The target is a DUF5994 family protein from Nocardioides.

Target sequence: MVTRDPAARLALARTVGRADVHGAWWPRGRVLEREVVGLFLAWPPEEGLICRVDYWPPDWTDAPVAVAVPGRRGPLRLGHLSARHPHRVVLRLLDGQRRLLSLVPSTAPLAVGVRRLDAIRRPPPDPHAPRRMDR

Starting nanobody, numbered sequentially along the chain: QVQLVESGGGLVQPRGSLRLSCAASGFTFEIYAMSWYRQAPGKEREMVSTINIANGYTNYSDSVKGRFTISRDNAKNTVYLHMNSLKPEDTAVYYCNAWTYDERPWGQGTQVTVSS

The two are predicted to dock like this:
């Protein structure tokens, strides 16, 4: 029996506010050259085509500037984020839009990783009543 | 280790058709994507078509769009490239390539020659 492993453990928000994190990514390891291929393949086509990935170097054991990916004529280009964006990855799409992903550490315990991804996928349907502080 | 075996290459007339096959075996991790590349003499290897196995999304180079179709037979772990309206510039060695979590195997290649 064949078991399907996802190309990446990725969750995207259904609705994204103006400053919100667009999704969460839980890589399997810290070699970005390997992990970013899975991200590229797991990225939904309707969200647009990733053309650049910016990362914070201390999150990773390598420092790639370009990575071959399937279905792309040239390599996927990568760049660095400043120290203002620890534990983040910024994707630039072909149309110029940007997407911000929070990075779940690859070593996160299973329960933490699952919880981080679930929180992104299913934000509470009640953001309009969170502050009943007058009570 | 993943093994890829291409077949179906040969000599064909211009405007003819040909179907290439790539059978995959020996994989430990699921195959995430499979691609066809080609390399003509003196040229760099170039992508022809790719299929994302998980979602079925296909991609084609501009030079083959509308003429070539990539497909997969899940039961046979086989990917096909159906090539129509063949032109002399399609002459090349065609390679199958697969992507798993940690492997990027290539087949040995199959020659396609388009001549009158």
């Amino acid at each position: 029996m064949v078991t399907r492993d996802p190309a990446a453990r990725l969750a995207l928000a259904r609705t994204v506010g103006r400053a919100d994190v667009h999704g969460a990514w839980w890589p399997r390891g810290r070699v970005l050259e390997r992990e970013v291929v899975g991200l590229f393949l797991a990225w939904p086509p309707e969200e647009g085509l990733i053309c650049r990935v910016d990362y914070w170097p201390p999150d990773w054991t390598d420092a790639p500037v370009a990575v071959a990916v399937p279905g792309r004529r040239g390599p996927l280009r990568l760049g660095h984020l400043s120290a203002r964006h620890p534990h983040r990855v910024v994707l630039r799409l072909l149309d110029g839009q940007r997407r911000l992903l929070s990075l779940v550490p690859s070593t996160a315990p299973l329960a933490v990783g699952v919880r981080r991804l679930d929180a992104i996928r299913r934000p509470p349907p009640d953001p309009h009543a969170p502050r009943r502080m007058d009570r | 280790q993943v093994q890829l075996v291409e077949s179906g290459g040969g000599l064909v007339q211009p405007r003819g058709s040909l179907r290439l096959s790539c059978a995959a075996s020996g994989f430990t991790f699921e195959i995430y994507a499979m691609s066809w590349y080609r390399q003509a003499p003196g040229k760099e290897r170039e992508m022809v078509s790719t299929i994302n196995i998980a979602n079925g999304y296909t991609n084609y180079s501009d030079s083959v769009k509308g003429r070539f179709t990539i497909s997969r037979d899940n039961a046979k772990n086989t990917v096909y490239l159906h090539m129509n309206s063949l032109k002399p510039e399609d002459t090349a060695v065609y390679y199958c390539n697969a992507w798993t979590y940690d492997e990027r195997p290539w087949g040995q290649g199959t020659q396609v020659t388009v001549s009158s």

All structures are computed, and whether a mutation strengthens, weakens or maintains binding is likewise predicted rather than measured.

Problem. What follows from mutating the nanobody's tyrosine 32 to tryptophan, in CDR1?

Solution. The design ranks better and becomes the baseline. Tyr32 rests against the target's Ala7 and Leu41, and Trp32 keeps these contacts while also reaching Gly38. A glycine leaves room on a helix surface, which the larger ring probably fills. The binder's Asn59 also gains contact with target Gly71.

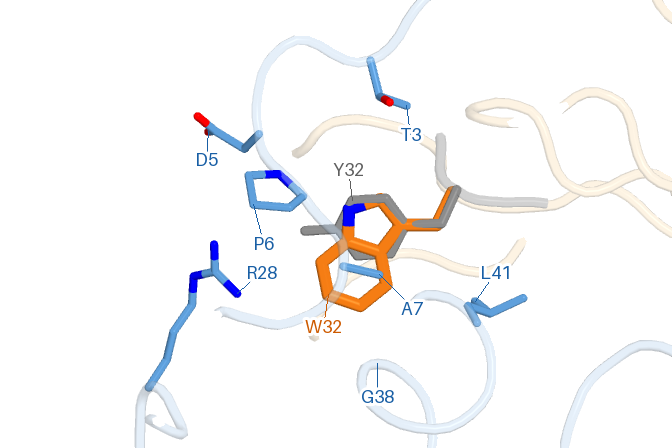
Tyrosine 32 to tryptophan near target Ala7, Gly38 and Leu41, with the old side chain gray, the new one orange and target residues blue. In every panel, a dashed line is a polar contact in that particular model; the text goes by what most predictions agree on, which may be fewer bonds.

Problem. How does asparagine 52 to threonine, in CDR2, compare?

Solution. It is predicted to be deleterious. Asn52 hydrogen-bonds to the backbone of target Leu41, whereas the shorter threonine merely leans on that residue. Binder Ala33 and Thr50 also lose their packing against the target's Pro70–Gly71 loop. New contacts with target Val37 and Pro44 apparently do not compensate, and Asn52 stays.

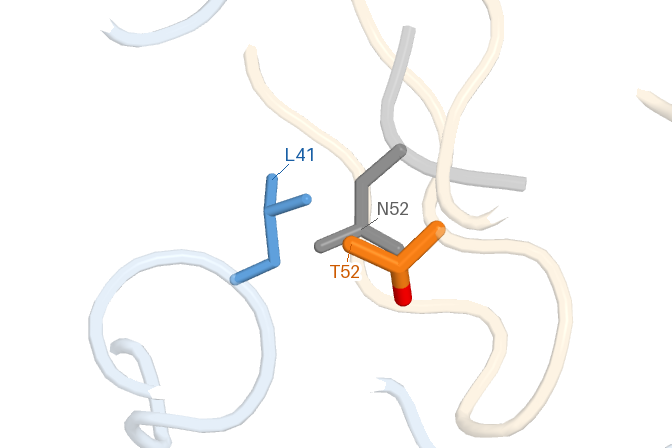
Asparagine 52 to threonine beside target Leu41.

Problem. What if CDR3 takes both tyrosine 101 to arginine and glutamate 103 to tyrosine?

Solution. This design is expected to be a stronger binder, and both mutations enter the baseline. Arg101 lies against target Arg28 as the tyrosine did, but replaces a hydrogen bond to Glu35 with a salt bridge. Position 103 has no lasting target contact before or after. Elsewhere, binder Phe29 and Asn74 gain backbone hydrogen bonds to the target's N-terminal stretch, while Glu30 loses contacts there. The charge pairing is a plausible cause, though neither mutation is isolated.

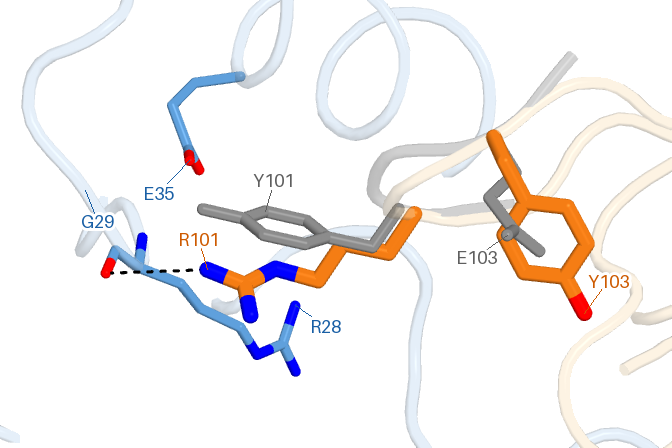
Tyrosine 101 to arginine and glutamate 103 to tyrosine, with target Arg28 and Glu35.

Problem. What does arginine 101 to valine do?

Solution. It ranks far worse, so the baseline stands. The complex can no longer be modelled with confidence. Valine is short and nonpolar, and presumably cannot reach target Glu35 or bond with it, as both arginine and tyrosine can.

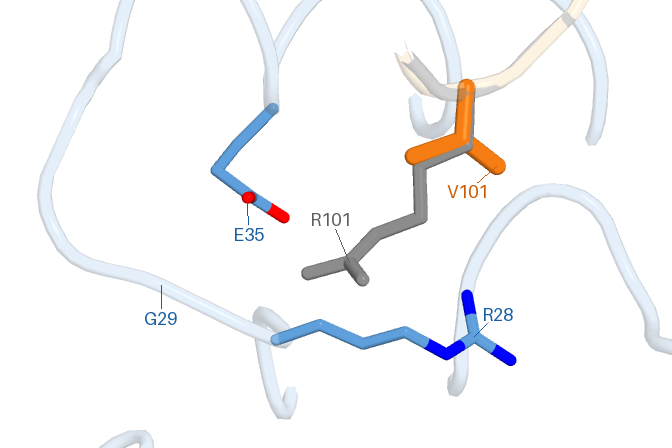
Arginine 101 to valine, laid onto the baseline's pose near target Arg28 and Glu35.

Problem. In CDR2, how does threonine 50 to serine fare together with asparagine 52 to glycine?

Solution. The pair is predicted to be strongly deleterious and is dropped. No reliable binding arrangement emerges. In the baseline, Thr50 sits against target Pro70 and Gly71 and hydrogen-bonds to the Gly71 backbone. Serine lacks its methyl group, and glycine removes the amide that bonds to target Leu41. Either loss, or both, could be responsible.

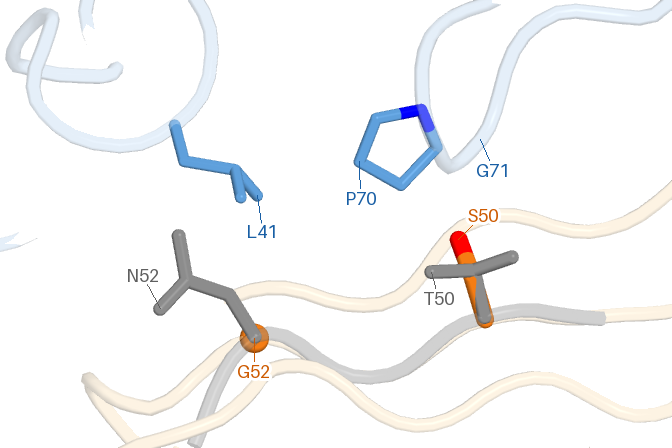
Threonine 50 to serine and asparagine 52 to glycine, laid onto the baseline's pose near target Leu41, Pro70 and Gly71.

Problem. What comes of isoleucine 31 to arginine in CDR1, with arginine 104 to isoleucine in CDR3?

Solution. A much weaker binder is expected, and neither mutation is kept. The model cannot settle on a placement for the nanobody. Ile31 touches target Met1 in the baseline and Arg104 only grazes Ala68, so these modest contacts do not explain so large a drop.

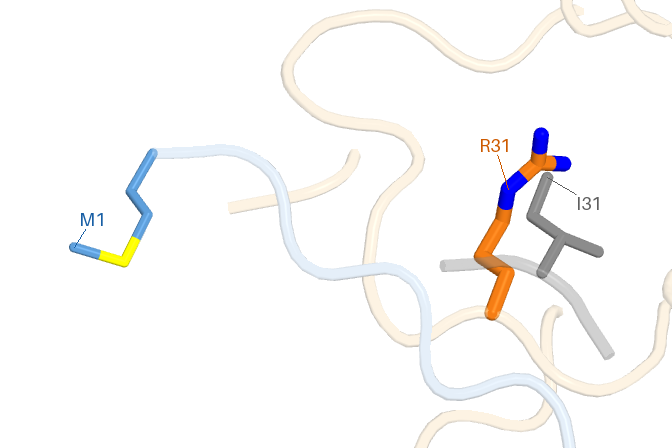
Isoleucine 31 to arginine near target Met1.

Problem. How does a design with phenylalanine 29 to tryptophan in CDR1 and asparagine 59 to proline in CDR2 rank?

Solution. It ranks better and is the new baseline. Phe29 lies against target Arg4 and shares a backbone hydrogen bond with it, whereas Trp29 only brushes Val2, Thr3 and Arg4. Pro59 contacts target Gly71, as the asparagine did. The contacts do not account for the gain. Proline may stiffen the binder's backbone, but neither mutation can be credited alone.

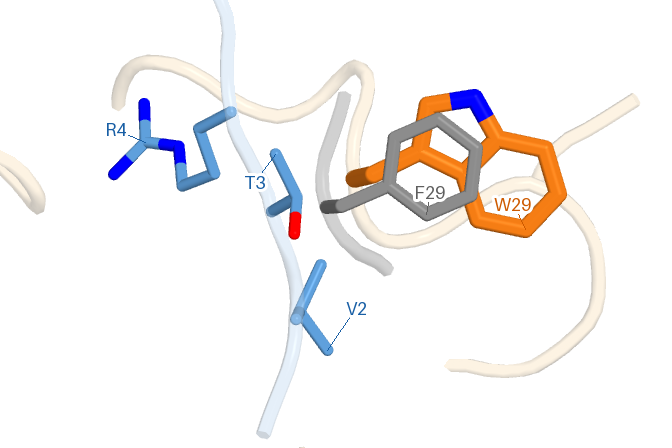
Phenylalanine 29 to tryptophan near target Val2, Thr3 and Arg4.

Problem. What is the effect of tryptophan 29 to aspartate combined with tryptophan 99 to isoleucine, in CDR3?

Solution. The combination ranks far worse, and both tryptophans remain. Asp29 gains a salt bridge to target Arg4 and hydrogen bonds to Thr3 and Arg4. However, Trp99 covers the target's nonpolar Val37, Ala68, Val69 and Pro70, of which isoleucine retains only Pro70. Binder Ala33, Thr50 and Pro59 also lose contacts with the Pro70–Gly71 loop. The lost packing likely outweighs the new polar bonds, although the mutations are not separated.

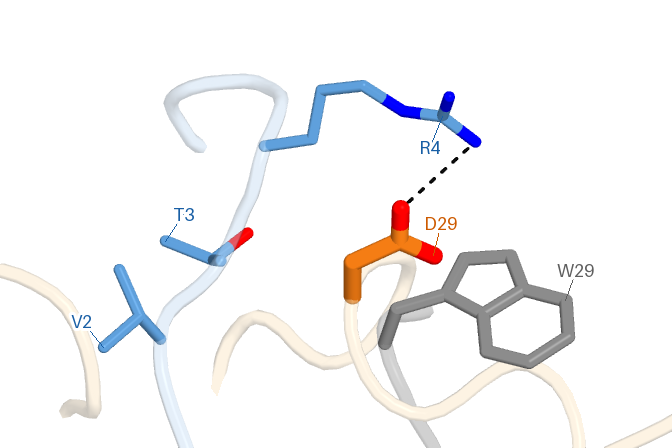
Tryptophan 29 to aspartate near target Val2, Thr3 and Arg4.

Problem. Does alanine 54 to glutamine, in CDR2, change the prediction?

Solution. It is predicted to be neutral and is not adopted. Ala54 has no persistent contact, while Gln54 reaches target Pro6 and Ala7 and hydrogen-bonds to the Ala7 backbone. The cost of ordering a flexible side chain and stripping away its water may cancel that gain.

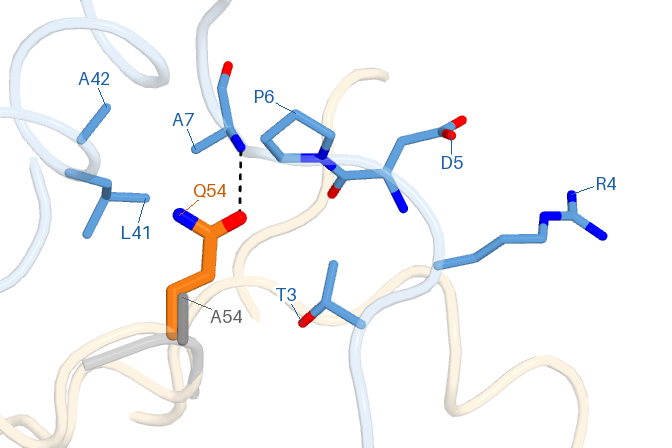
Alanine 54 to glutamine near target Pro6 and Ala7.

Problem. What about methionine 34 to isoleucine, in CDR1?

Solution. The design ranks about the same, leaving the baseline unchanged. Met34 makes no regular contact with the target, and isoleucine scarcely reaches its Met1. A new hydrogen bond from the binder's Trp29 backbone to target Thr3 brings no evident benefit.

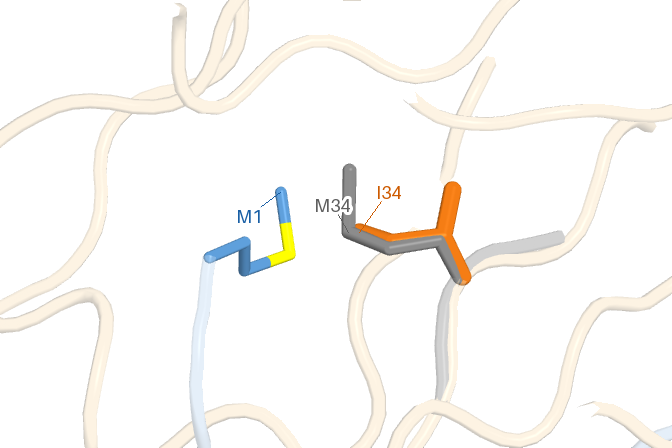
Methionine 34 to isoleucine near target Met1.

Problem. How does arginine 101 to asparagine perform?

Solution. It is expected to be a far weaker binder, so arginine stays. The predicted complex becomes unreliable. Asparagine can donate hydrogen bonds, but it is uncharged and probably too short to reach target Glu35 while lying along Arg28. Polarity alone does not seem sufficient.

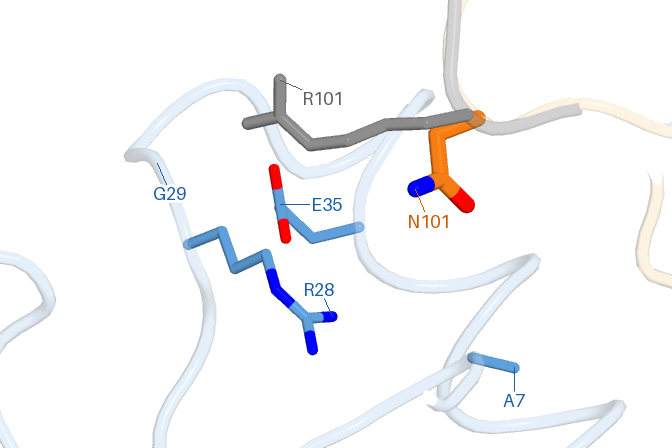
Arginine 101 to asparagine, laid onto the baseline's pose near target Arg28 and Glu35.

Problem. What happens when methionine 34 to isoleucine and alanine 54 to glutamine are made together?

Solution. The pair is predicted to be neutral and is set aside. Where the original residues have no regular contacts, Ile34 grazes target Met1, and Gln54 meets Thr3, Pro6 and Ala7, again bonding to the Ala7 backbone. As in the separate designs, extra contact with this end of the target adds little.

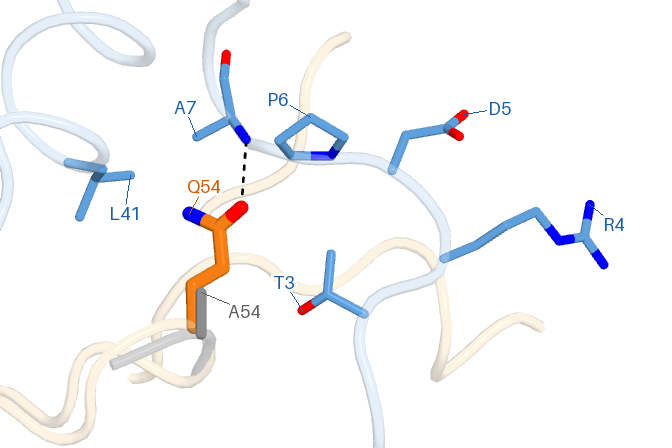
Alanine 54 to glutamine near target Thr3, Pro6 and Ala7.

Problem. Where does isoleucine 31 to valine leave the design?

Solution. It ranks about level with the baseline, which is retained. Ile31 has no consistent contact in the current baseline, and Val31 touches target Met1. Chain ends are often mobile, which may be why this contact counts for little.

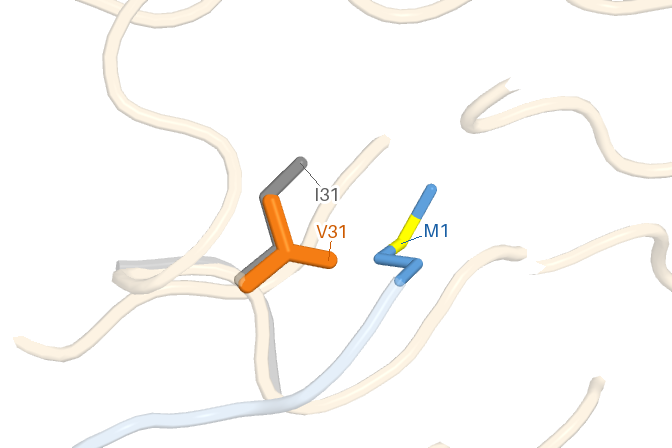
Isoleucine 31 to valine near target Met1.

Problem. What results from alanine 54 to leucine with arginine 101 to aspartate?

Solution. The design ranks far worse and is discarded. It yields no dependable model of the complex. Aspartate removes the salt bridge and would bring a negative charge toward target Glu35. Given the other short replacements at 101, it is the likelier cause, but leucine at the otherwise uninvolved position 54 is not tested alone.

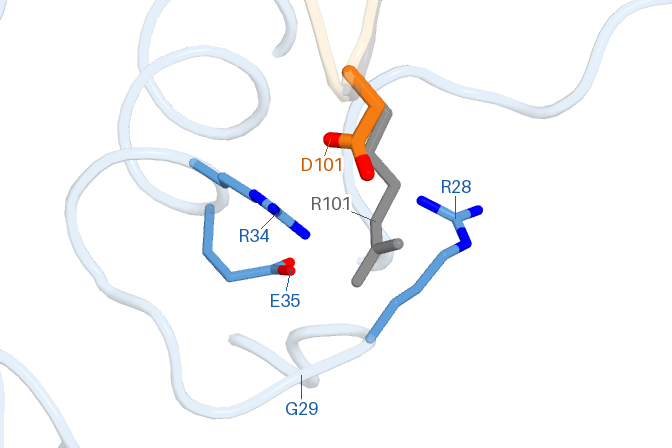
Arginine 101 to aspartate, laid onto the baseline's pose near target Arg28, Arg34 and Glu35.

Problem. How does isoleucine 53 to tryptophan, in CDR2, affect the design?

Solution. A weaker binder is expected, and Ile53 is kept. The isoleucine has no stable target contact. Tryptophan reaches target Arg4, but binder Ala33 loses its contact with Pro70. The bulky ring may nudge the nanobody away from a more useful fit.

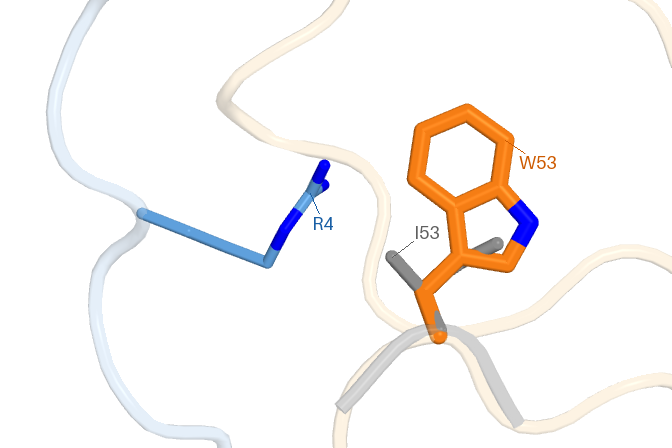
Isoleucine 53 to tryptophan beside target Arg4.

Problem. What does tryptophan 32 to serine bring?

Solution. It ranks worse, so Trp32 remains. The tryptophan's packing against target Ala7, Gly38 and Leu41 gives way to faint contacts with Thr3, Asp5 and Leu41. Together with the tyrosine comparison, this suggests that the site rewards a large aromatic surface.

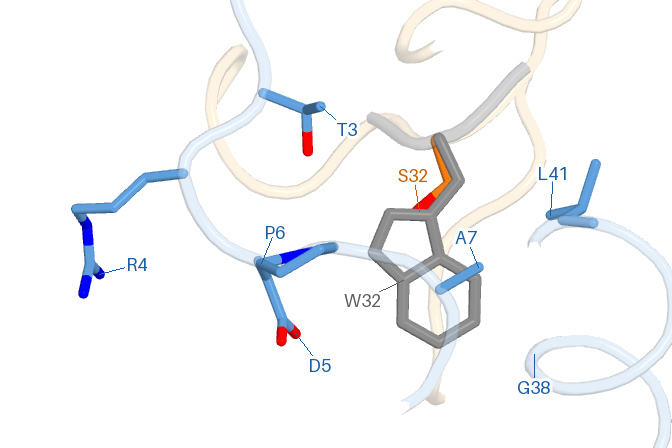
Tryptophan 32 to serine near target Ala7, Gly38 and Leu41.

Problem. How does threonine 50 to glutamine turn out?

Solution. It is predicted to be highly deleterious and is not carried forward. Gln50 still touches target Pro70 and hydrogen-bonds to the Gly71 backbone, but no longer packs against Gly71. Binder Ala33 and Pro59 lose contact with the same loop, while the Trp29 backbone gains a bond to target Thr3. The longer side chain probably disrupts a close fit that compact threonine allows.

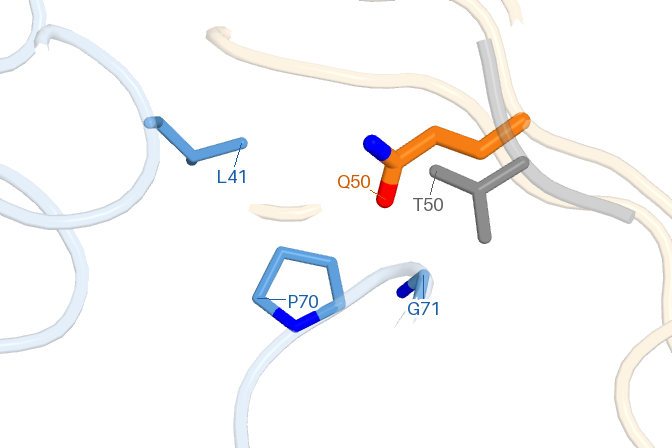
Threonine 50 to glutamine near target Pro70 and Gly71.

Problem. What is the outcome of isoleucine 31 to leucine with arginine 101 to threonine?

Solution. This design ranks far worse, and the baseline holds. Its placement on the target is uncertain. Ile31 has no regular contact to lose, whereas threonine gives up Arg101's pairing with target Glu35 and is probably too short to lie along Arg28. That points to position 101, without excluding an effect of the leucine.

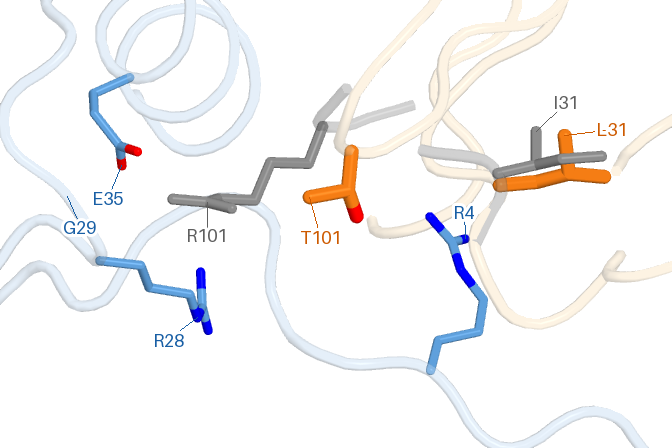
Arginine 101 to threonine and isoleucine 31 to leucine, laid onto the baseline's pose near target Arg4, Arg28 and Glu35.

The best design carries phenylalanine 29 to tryptophan, tyrosine 32 to tryptophan, asparagine 59 to proline, tyrosine 101 to arginine and glutamate 103 to tyrosine. It ranks far better than the starting nanobody, and its interface is predicted with confidence.

Final sequence: QVQLVESGGGLVQPRGSLRLSCAASGFTWEIWAMSWYRQAPGKEREMVSTINIANGYTPYSDSVKGRFTISRDNAKNTVYLHMNSLKPEDTAVYYCNAWTRDYRPWGQGTQVTVSS

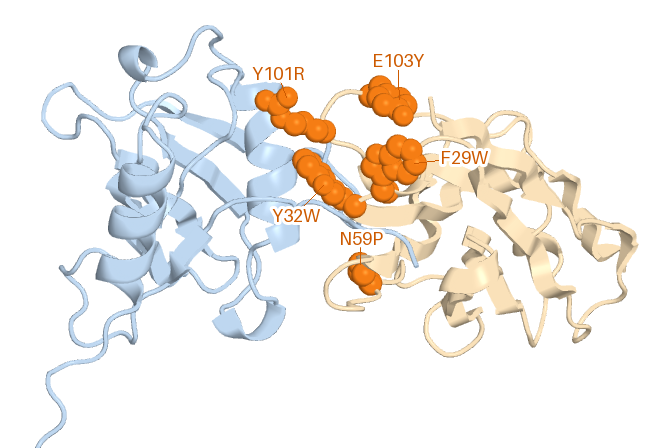
The whole final complex, with the target pale blue, the binder pale orange and side chains that differ from the start as orange spheres.

The predictions favor a binder that grips the target's helical surface around Val37, Gly38 and Leu41 along with the Ala68–Gly71 loop. Large aromatic side chains suit the nonpolar patches: Trp32 against target Ala7, Gly38 and Leu41, and probably Trp99 against Val37 and the loop. Compact Thr50 and the amide of Asn52 supply hydrogen bonds to the target backbone. Binder Ala33, Met47 and Pro59 also line the loop, and Tyr57 rests on target Pro45. Position 101 favors a long side chain able to bond with target Glu35, with arginine in the best design, and neighboring Asp102 pairs with target Arg34.

The predictions disfavor short or acidic residues at 101, a small residue at 32, extra bulk at 50 or 53, and losing the amide at 52. Added contacts with the target's N-terminal stretch bring little predicted benefit on their own, and are a poor trade for a close fit against Pro70 and Gly71.